Engineer: The target's only histidine sits in a loop at the binding site, along with a hydrophobic stretch and several aspartates. The target is a lysozyme inhibitor LprI family protein from Pseudomonadota, and the binder is a nanobody.

Target: MKSLVIAAVLTLATPLSYAASFDCQKASSSVEKAICSNPTLGKLDEALAENYRYMMASNIGDGARKDLRQTQRAWVAKRNKCADGACIEAAYRSRVDDVCDYPVISGIHPNCTSSDEIK

Starting nanobody: QVQLQESGGGLVQPGGSLRLSCAASGRTDGITSMSWFRQAPGKEREFVAVALVRSGRTFYADSVQGRFTVSRDDAKNTVYLQMNSLKPEDTAVYYCAILMRLPSGSYYSYWGQGTQVTVSS

In silico complex, binder last:
């Protein structure tokens, strides 16, 4: 009992992270499990989900919205082919930065999280 | 400071062609897209075309797809809009815009002064 409580406390350490784009309790692939167990990948997933949401809510126009949606689907497929955490991280860092490159037609462009902000 | 120099607008007949140019000068590091917008009298400004710098992708508003082509000269930080098969509904002030990304993740848009395109017989 005492050692299980100590082990449970160790498993509650900050390395257990969540993803914003999917439910970690339902993670089934090795890629999804790697994201859920790596705090840096979890933060990158959160930043991408936020940046994507900001852009989709902005007045970027229907052509840009369609392109953003299609390229996001392609990106998820590419990420899911990664063999290791380094591949996943590189995919996230590139996409976190790229997703906000769309101009807005009107209003203020969102402030997006840069991949460099996430260690 | 970024300056935008637009050229190429004018009066053409329906079915005609024009080529717009927009050159960016000054601090041009951090440009992430170069784009064209237009605004007809009494209407909201609308997106026309964009060239994304990092991905190299281009895309267009549905109303101009297949008739307009956006391209870039990377060495000159210049974006072009080739407008073919022009229609009276293309009549508008055309604006060049660039999107710049700062290291902090902030984005700023810089706009040209606009150039008039009139399609009329």
């Amino acid at each position: 009992m005492k050692s299980l409580v100590i082990a449970a406390v160790l498993t509650l350490a900050t390395p257990l992270s969540y993803a914003a784009s999917f439910d970690c309790q339902k993670a089934s692939s090795s890629v999804e499990k790697a994201i859920c167990s790596n705090p840096t990948l979890g933060k990158l997933d959160e930043a991408l989900a936020e940046n994507y949401r900001y852009m989709m809510a902005s007045n970027i126009g229907d052509g840009a919205r369609k392109d953003l949606r299609q390229t996001q689907r392609a990106w998820v497929a590419k990420r899911n082919k990664c063999a290791d955490g380094a591949c996943i991280e590189a995919a996230y860092r590139s996409r976190v930065d790229d997703v906000c490159d769309y101009p807005v037609i009107s209003g203020i462009h969102p402030n997006c999280t840069s991949s460099d902000e996430i260690k | 400071q970024v300056q935008l120099q637009e050229s190429g607008g004018g009066l053409v007949q329906p079915g005609g062609s024009l080529r717009l140019s927009c050159a960016a000068s000054g601090r041009t590091d951090g440009i992430t897209s170069m784009s064209w917008f237009r605004q007809a009298p009494g209407k909201e400004r609308e997106f026309v075309a964009v060239a994304l710098v990092r991905s190299g992708r281009t895309f267009y508003a549905d109303s101009v797809q297949g008739r307009f082509t956006v391209s870039r000269d990377d060495a000159k930080n210049t974006v072009y809009l080739q407008m073919n098969s022009l229609k009276p509904e293309d009549t508008a002030v055309y604006y060049c815009a660039i999107l710049m990304r700062l290291p902090s993740g902030s984005y700023y848009s810089y706009w040209g002064q606009g150039t008039q395109v009139t399609v009329s017989s």

Analyst: All structures and binding effects here are computed, and none is measured. Numbering is sequential along each chain, with no antibody scheme. Mutated residues are always the binder's, and their contact partners the target's.

Engineer: S33 hydrogen-bonds to the backbone of target D101, and Y107 rests against C100, H109 and C112. What does S33M/Y107H do?

Analyst: It is predicted to bind far worse. No reliable pose emerges, so contacts cannot show which mutation is responsible.

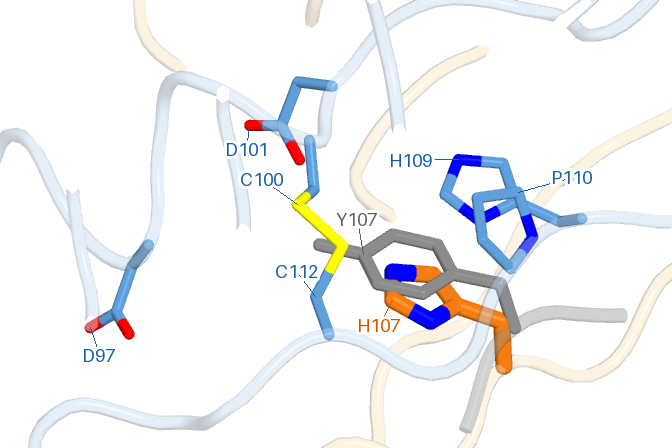
Y107H near target C100, H109 and C112, with the old side chain gray, the new one orange and target residues blue. Throughout, dashed lines are the polar contacts of just the one model drawn; the text counts only contacts that most of the models share.

Engineer: What about Y107F/S109D, changing that same tyrosine and a serine with no steady contact?

Analyst: This is predicted to be beneficial and becomes the best design so far. F107 keeps all three partners, suggesting the hydroxyl is dispensable. D109 has no steady partner, while binder R101 gains a hydrogen bond to the target's T113 backbone. The contacts do not clearly explain the gain.

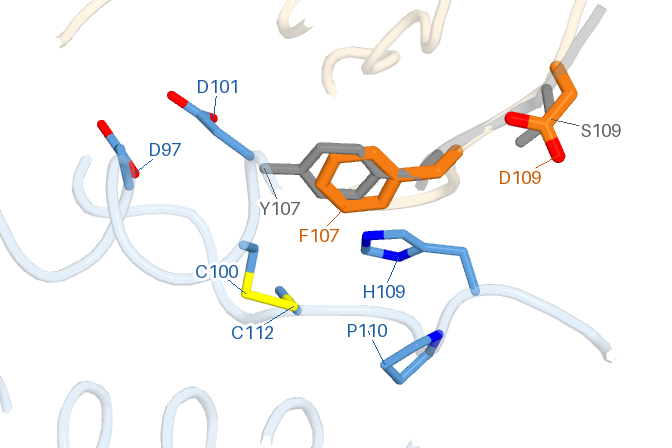
Y107F/S109D with target C100, H109 and C112.

Engineer: And T32K/R101V/S106Q? T32 lies against target D101, R101 hydrogen-bonds to the D97 and T113 backbones, and S106 grazes N111.

Analyst: The mutant is expected to reduce affinity. K32 forms a salt bridge with D101 and Q106 still grazes N111, but V101 has no lasting contact. Losing arginine's reach and hydrogen bonds may outweigh the new charge pair.

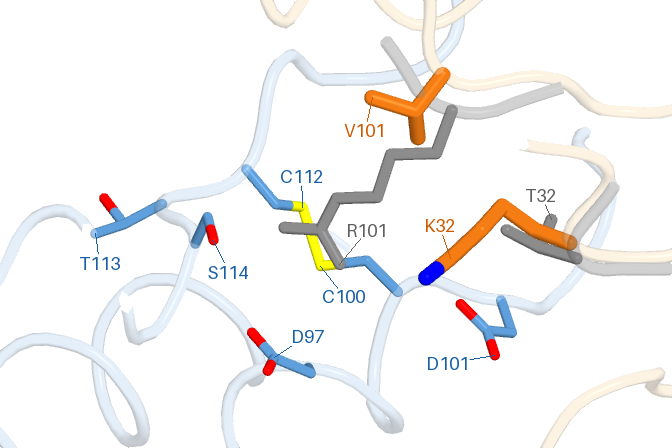
R101V and T32K with target D97, D101 and T113.

Engineer: L52 touches target Y102, and F107 covers C100, H109 and C112. How does L52A/F107M fare?

Analyst: It is predicted to bind worse. The pose shifts, and A52 only brushes D98 and D101. M107 keeps H109 and C112, and its backbone hydrogen-bonds to N111. Lost packing against Y102 is a plausible cost, though the mutations are not separated.

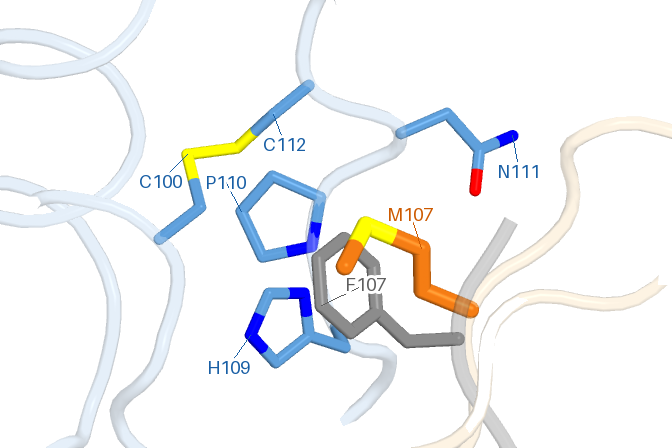
F107M with target C100, H109, N111 and C112.

Engineer: Take S33E/R101V. S33 now just brushes target D101 and P103, while R101 bonds to the D97 and T113 backbones.

Analyst: That pair is predicted to be strongly deleterious, and has no dependable pose. Adding an acid and removing a base beside the target's aspartates may be electrostatically unfavorable.

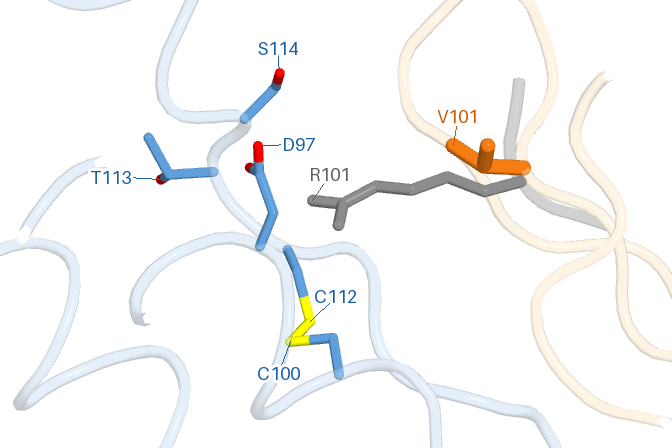
R101V laid onto the earlier design's pose, with target D97 and T113.

Engineer: R54 forms a salt bridge with target D98, and S106 skims N111. What comes of R54T/S106L?

Analyst: Affinity is expected to fall. L106 settles against N111, but T54 hardly reaches D98 or D101. The added packing probably cannot replace a positive charge facing these acids.

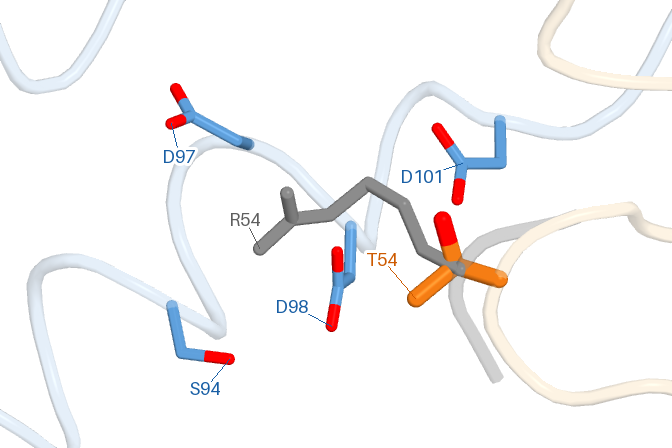
R54T with target D97, D98 and D101.

Engineer: What about R57N/M100E/S104N? R57 pairs with target D67 and leans on T71, while M100 and S104 have no steady partners.

Analyst: This mutant is predicted to bind better and becomes the best design so far. The pose shifts: N57 hydrogen-bonds to D98, binder S35 and F37 meet target P103, and F37 also reaches I105. E100 and N104 make no steady contact. The new seating on the hydrophobic loop may explain the gain, but no single mutation can take the credit.

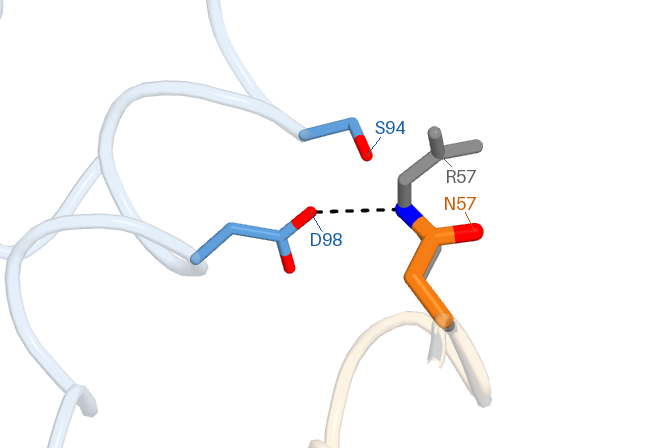
R57N with target S94 and D98, the old binder laid onto the new pose.

Engineer: In that pose, S55 hydrogen-bonds to target D98, and L99 touches D101 and H109. What does S55K/L99I do?

Analyst: It is expected to reduce affinity sharply. K55 bonds to S94 instead, and I99 contacts D101, Y102 and P103. Binder N57 also loses its bond to D98. Giving up both hydrogen bonds may be the cost, even though binder R54 gains a salt bridge there.

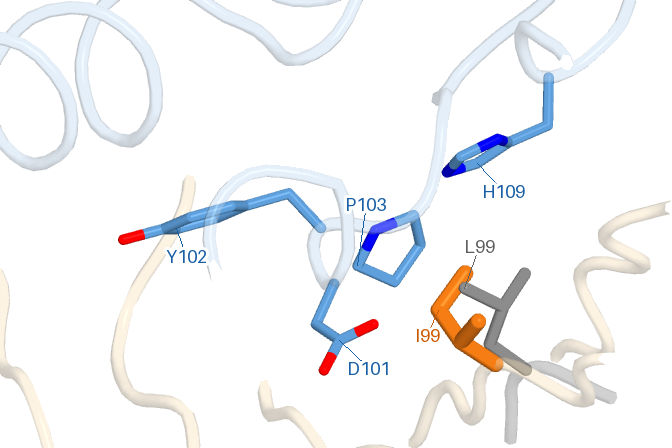
L99I with target D101, Y102, P103 and H109.

Engineer: And S33T/R54L/S106L? S33 bonds to the target's D101 backbone, R54 pairs with D97 and D101 and bonds to S114, and S106 grazes N111.

Analyst: Predicted binding is far worse, with no trustworthy pose. Leucine cannot make arginine's polar contacts, a likely contributor, although threonine's extra methyl could also matter.

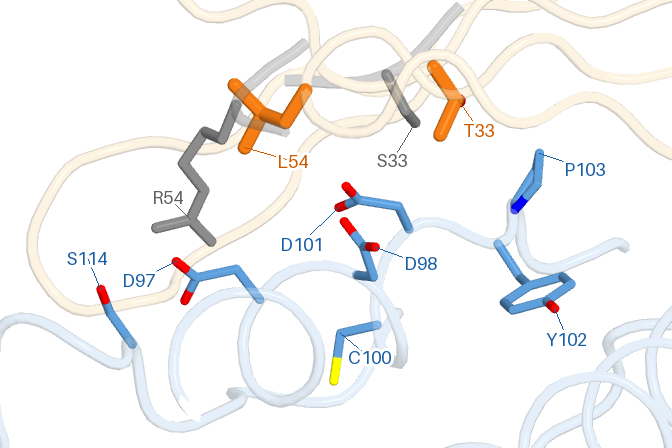
R54L and S33T with target D97, D101 and S114.

Engineer: S35H/R54S/F59Y changes that arginine too, plus S35 on target P103 and F59 on T71 and Y102. What happens?

Analyst: The combination is predicted to be deleterious. In a shifted pose, H35 keeps P103, S54 hydrogen-bonds to D98, and Y59 lies across G63, A64, D67 and Y102. The missing salt bridges may be responsible, along with packing lost by binder F37 and F47.

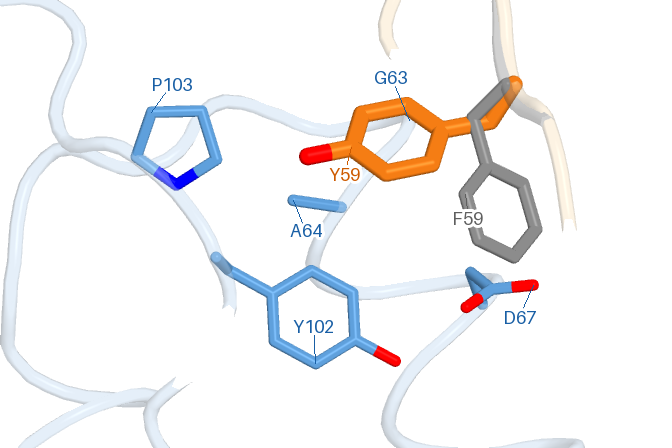
F59Y with target G63, A64, D67 and Y102, the old binder laid onto the new pose.

Engineer: How about F59L/R101V/F107L? F59 touches target T71 and Y102, R101 now pairs with E117, and F107 covers C100, H109 and C112.

Analyst: A large loss of affinity is expected. The complex has no confident arrangement, so it is only an inference that shrinking two aromatics and removing a charge sacrifices too much interface.

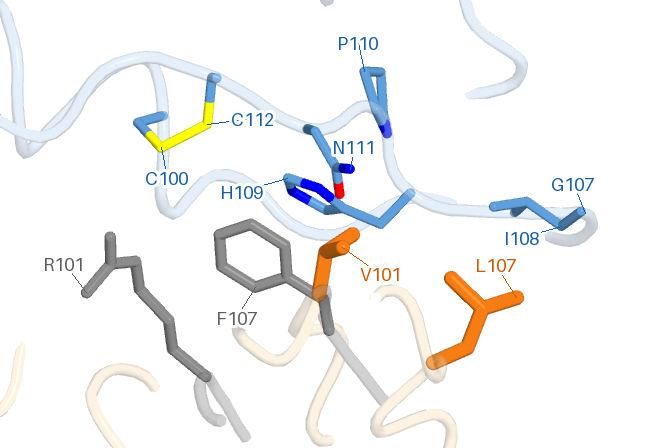
F107L and R101V laid onto the earlier design's pose, with target C100, H109 and C112.

Engineer: And L99I/F107M, with L99 on target D101 and H109, and F107 on C100, H109 and C112?

Analyst: It is expected to enhance affinity, making it the best design so far. I99 keeps both partners and adds Y102 and P103, while M107 holds C100 and H109. Binder D109 gains packing and a hydrogen bond with target H109. The pair may fit the loop more closely. Each mutation also appears in an earlier losing mutant, which casts suspicion on S55K and, in a different background, L52A.

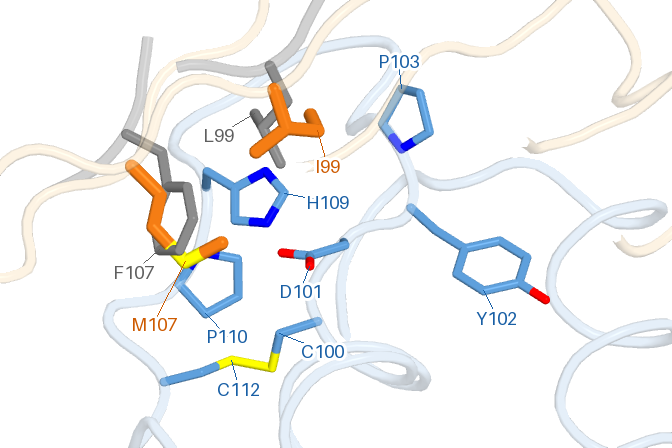
L99I/F107M with target C100, Y102, P103 and H109.

Engineer: A97 sits against target P103, and R101 touches S114 and pairs with E117. What does A97W/R101L give?

Analyst: It is predicted to bind much worse, and no reliable pose results. Tryptophan may be too bulky beside the proline, and leucine cannot keep the salt bridge.

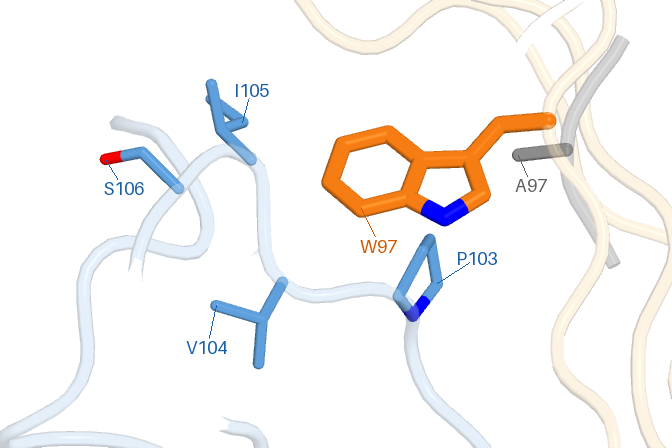
A97W with target P103, V104 and I105.

Engineer: Consider R54K/D109T. R54 engages target D97, D101 and S114, while binder D109 hydrogen-bonds to H109 and the V104 backbone.

Analyst: This is predicted to be neutral and is not carried forward. K54 forms salt bridges with D97 and D116, and T109 keeps the V104 bond and touches P103. Retaining the positive charge and the backbone bond seems sufficient.

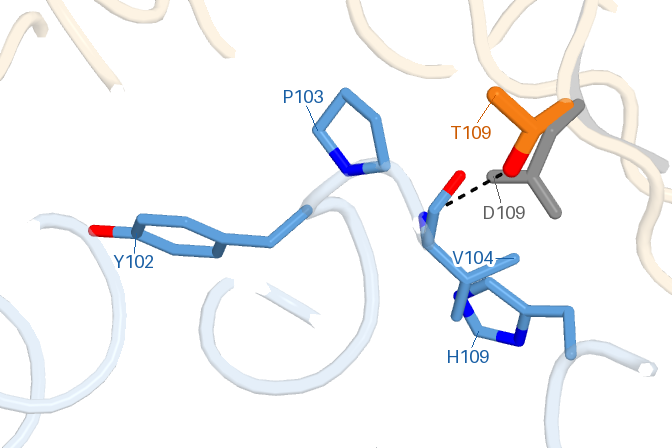
D109T with target P103, V104 and H109.

Engineer: What of R54K/G105N/M107I? Besides that arginine, it changes G105, which skims target N111, and M107, on C100 and H109.

Analyst: Predicted binding is about the same, so the best design so far stands. K54 again pairs with D97 and D116, N105 hydrogen-bonds to E117, and I107 keeps only H109. Small gains and losses may cancel.

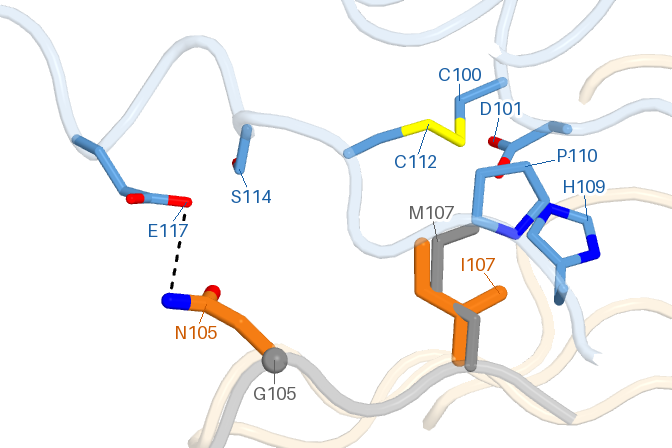
M107I and G105N with target C100, H109 and E117.

Engineer: And S106T/M107Y, where S106 brushes target N111 and M107 touches C100 and H109?

Analyst: Affinity is expected to be essentially unchanged, and neither mutation is kept. T106 has no steady partner. Y107 covers C100, H109 and C112 and bonds to S114, while binder I99 loses target D101. This patch apparently accepts several large side chains.

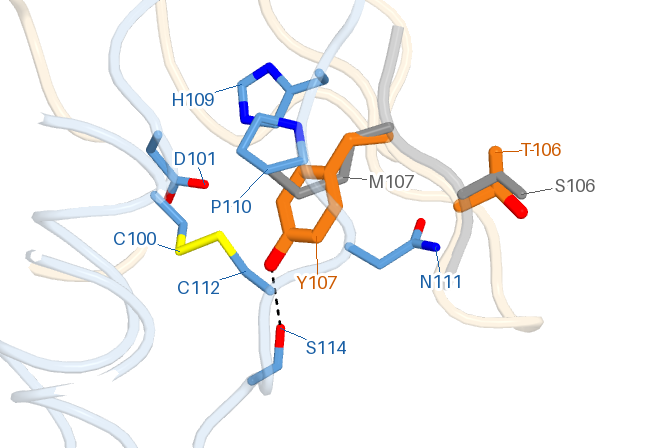
S106T/M107Y with target C100, H109, C112 and S114.

Engineer: With A97 on target P103 and G105 grazing N111, how does A97S/G105P do?

Analyst: It is predicted to be deleterious. S97 loses steady contact, and P105 still only grazes N111. A polar serine may suit the target's proline less well, or P105 may restrict the binder's CDR3 loop.

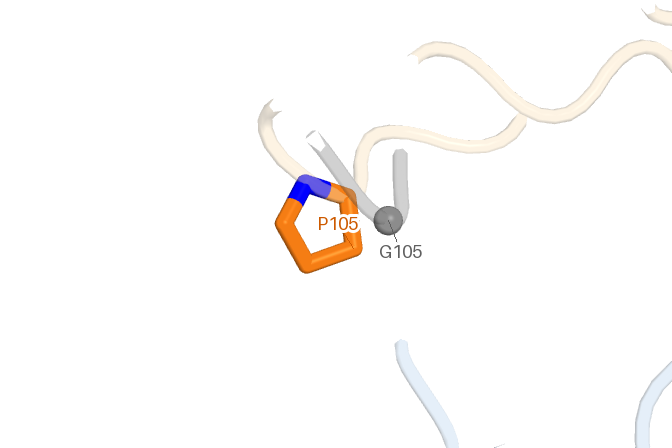
G105P, with no target residue close enough to be drawn.

Engineer: G105S/M107H changes that glycine and the methionine on target C100 and H109. What is the result?

Analyst: The mutant is predicted to bind far worse. S105 hydrogen-bonds to E117, H107 touches only H109, and binder A97 loses target P103. The neutral mutant with N105 and I107 has matching contacts at those two positions, so histidine's polarity may be the problem. Both H107 mutants fare badly, though neither isolates it.

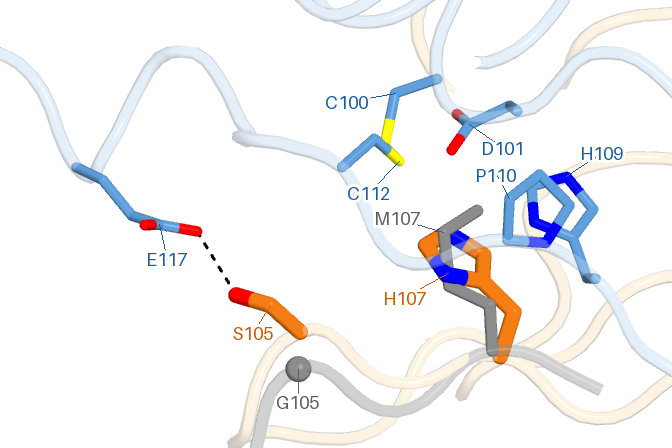
G105S/M107H with target C100, H109 and E117.

Engineer: What about R54Y/G105R/D109E? R54 engages target D97, D101 and S114, G105 skims N111, and D109 holds V104 and H109.

Analyst: It is expected to reduce affinity greatly. Y54 has no lasting contact, and R105 pairs with E117. E109 keeps the V104 bond and touches P103 and H109, without the hydrogen bond to the histidine. Losing the charge at binder position 54 is a likely cause, since lysine is tolerated there.

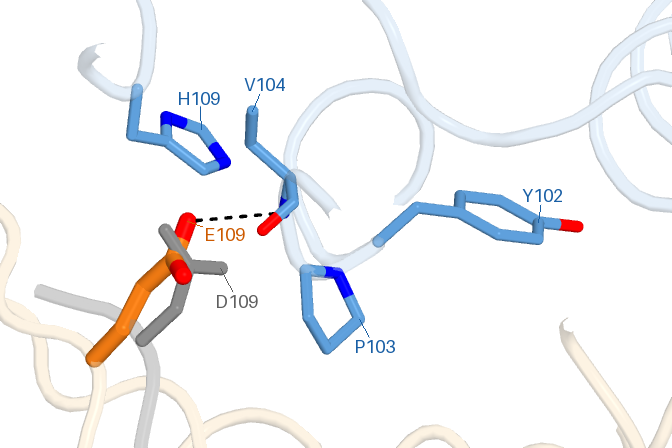
D109E with target P103, V104 and H109.

Engineer: Which design is best overall?

Analyst: The one carrying R57N/L99I/M100E/S104N/Y107M/S109D. It is predicted to bind far better than the start, with a confidently modelled interface.

Final nanobody: QVQLQESGGGLVQPGGSLRLSCAASGRTDGITSMSWFRQAPGKEREFVAVALVRSGNTFYADSVQGRFTVSRDDAKNTVYLQMNSLKPEDTAVYYCAIIERLPNGSMYDYWGQGTQVTVSS

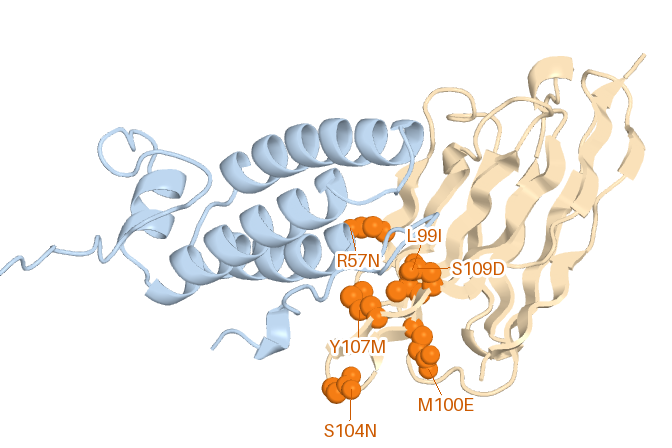
The final complex, with the target pale blue, the binder pale orange and side chains that differ from the start as orange spheres.

Engineer: What does this target want from a binder?

Analyst: The predictions favor positive and polar groups facing its acids. That means arginine or lysine at binder position 54 near target D97, arginine at 101 near E117, and small hydrogen-bonding residues at 55 and 57 for D98.

Along the target's loop from Y102 to I105, they favor hydrophobic packing from binder F37, F47, I99 and W111, with a small alanine at 97. Binder S33 and D109 add hydrogen bonds to the target's backbone. Against target H109, binder position 107 suits a sizeable, mostly nonpolar side chain such as methionine, phenylalanine, isoleucine or tyrosine.

The predictions disfavor mutants that remove the charge at binder position 54 or 101, enlarge S33, replace A97, or put lysine at 55 or histidine at 107. Every mutant combines mutations, so these preferences for single positions remain inferences.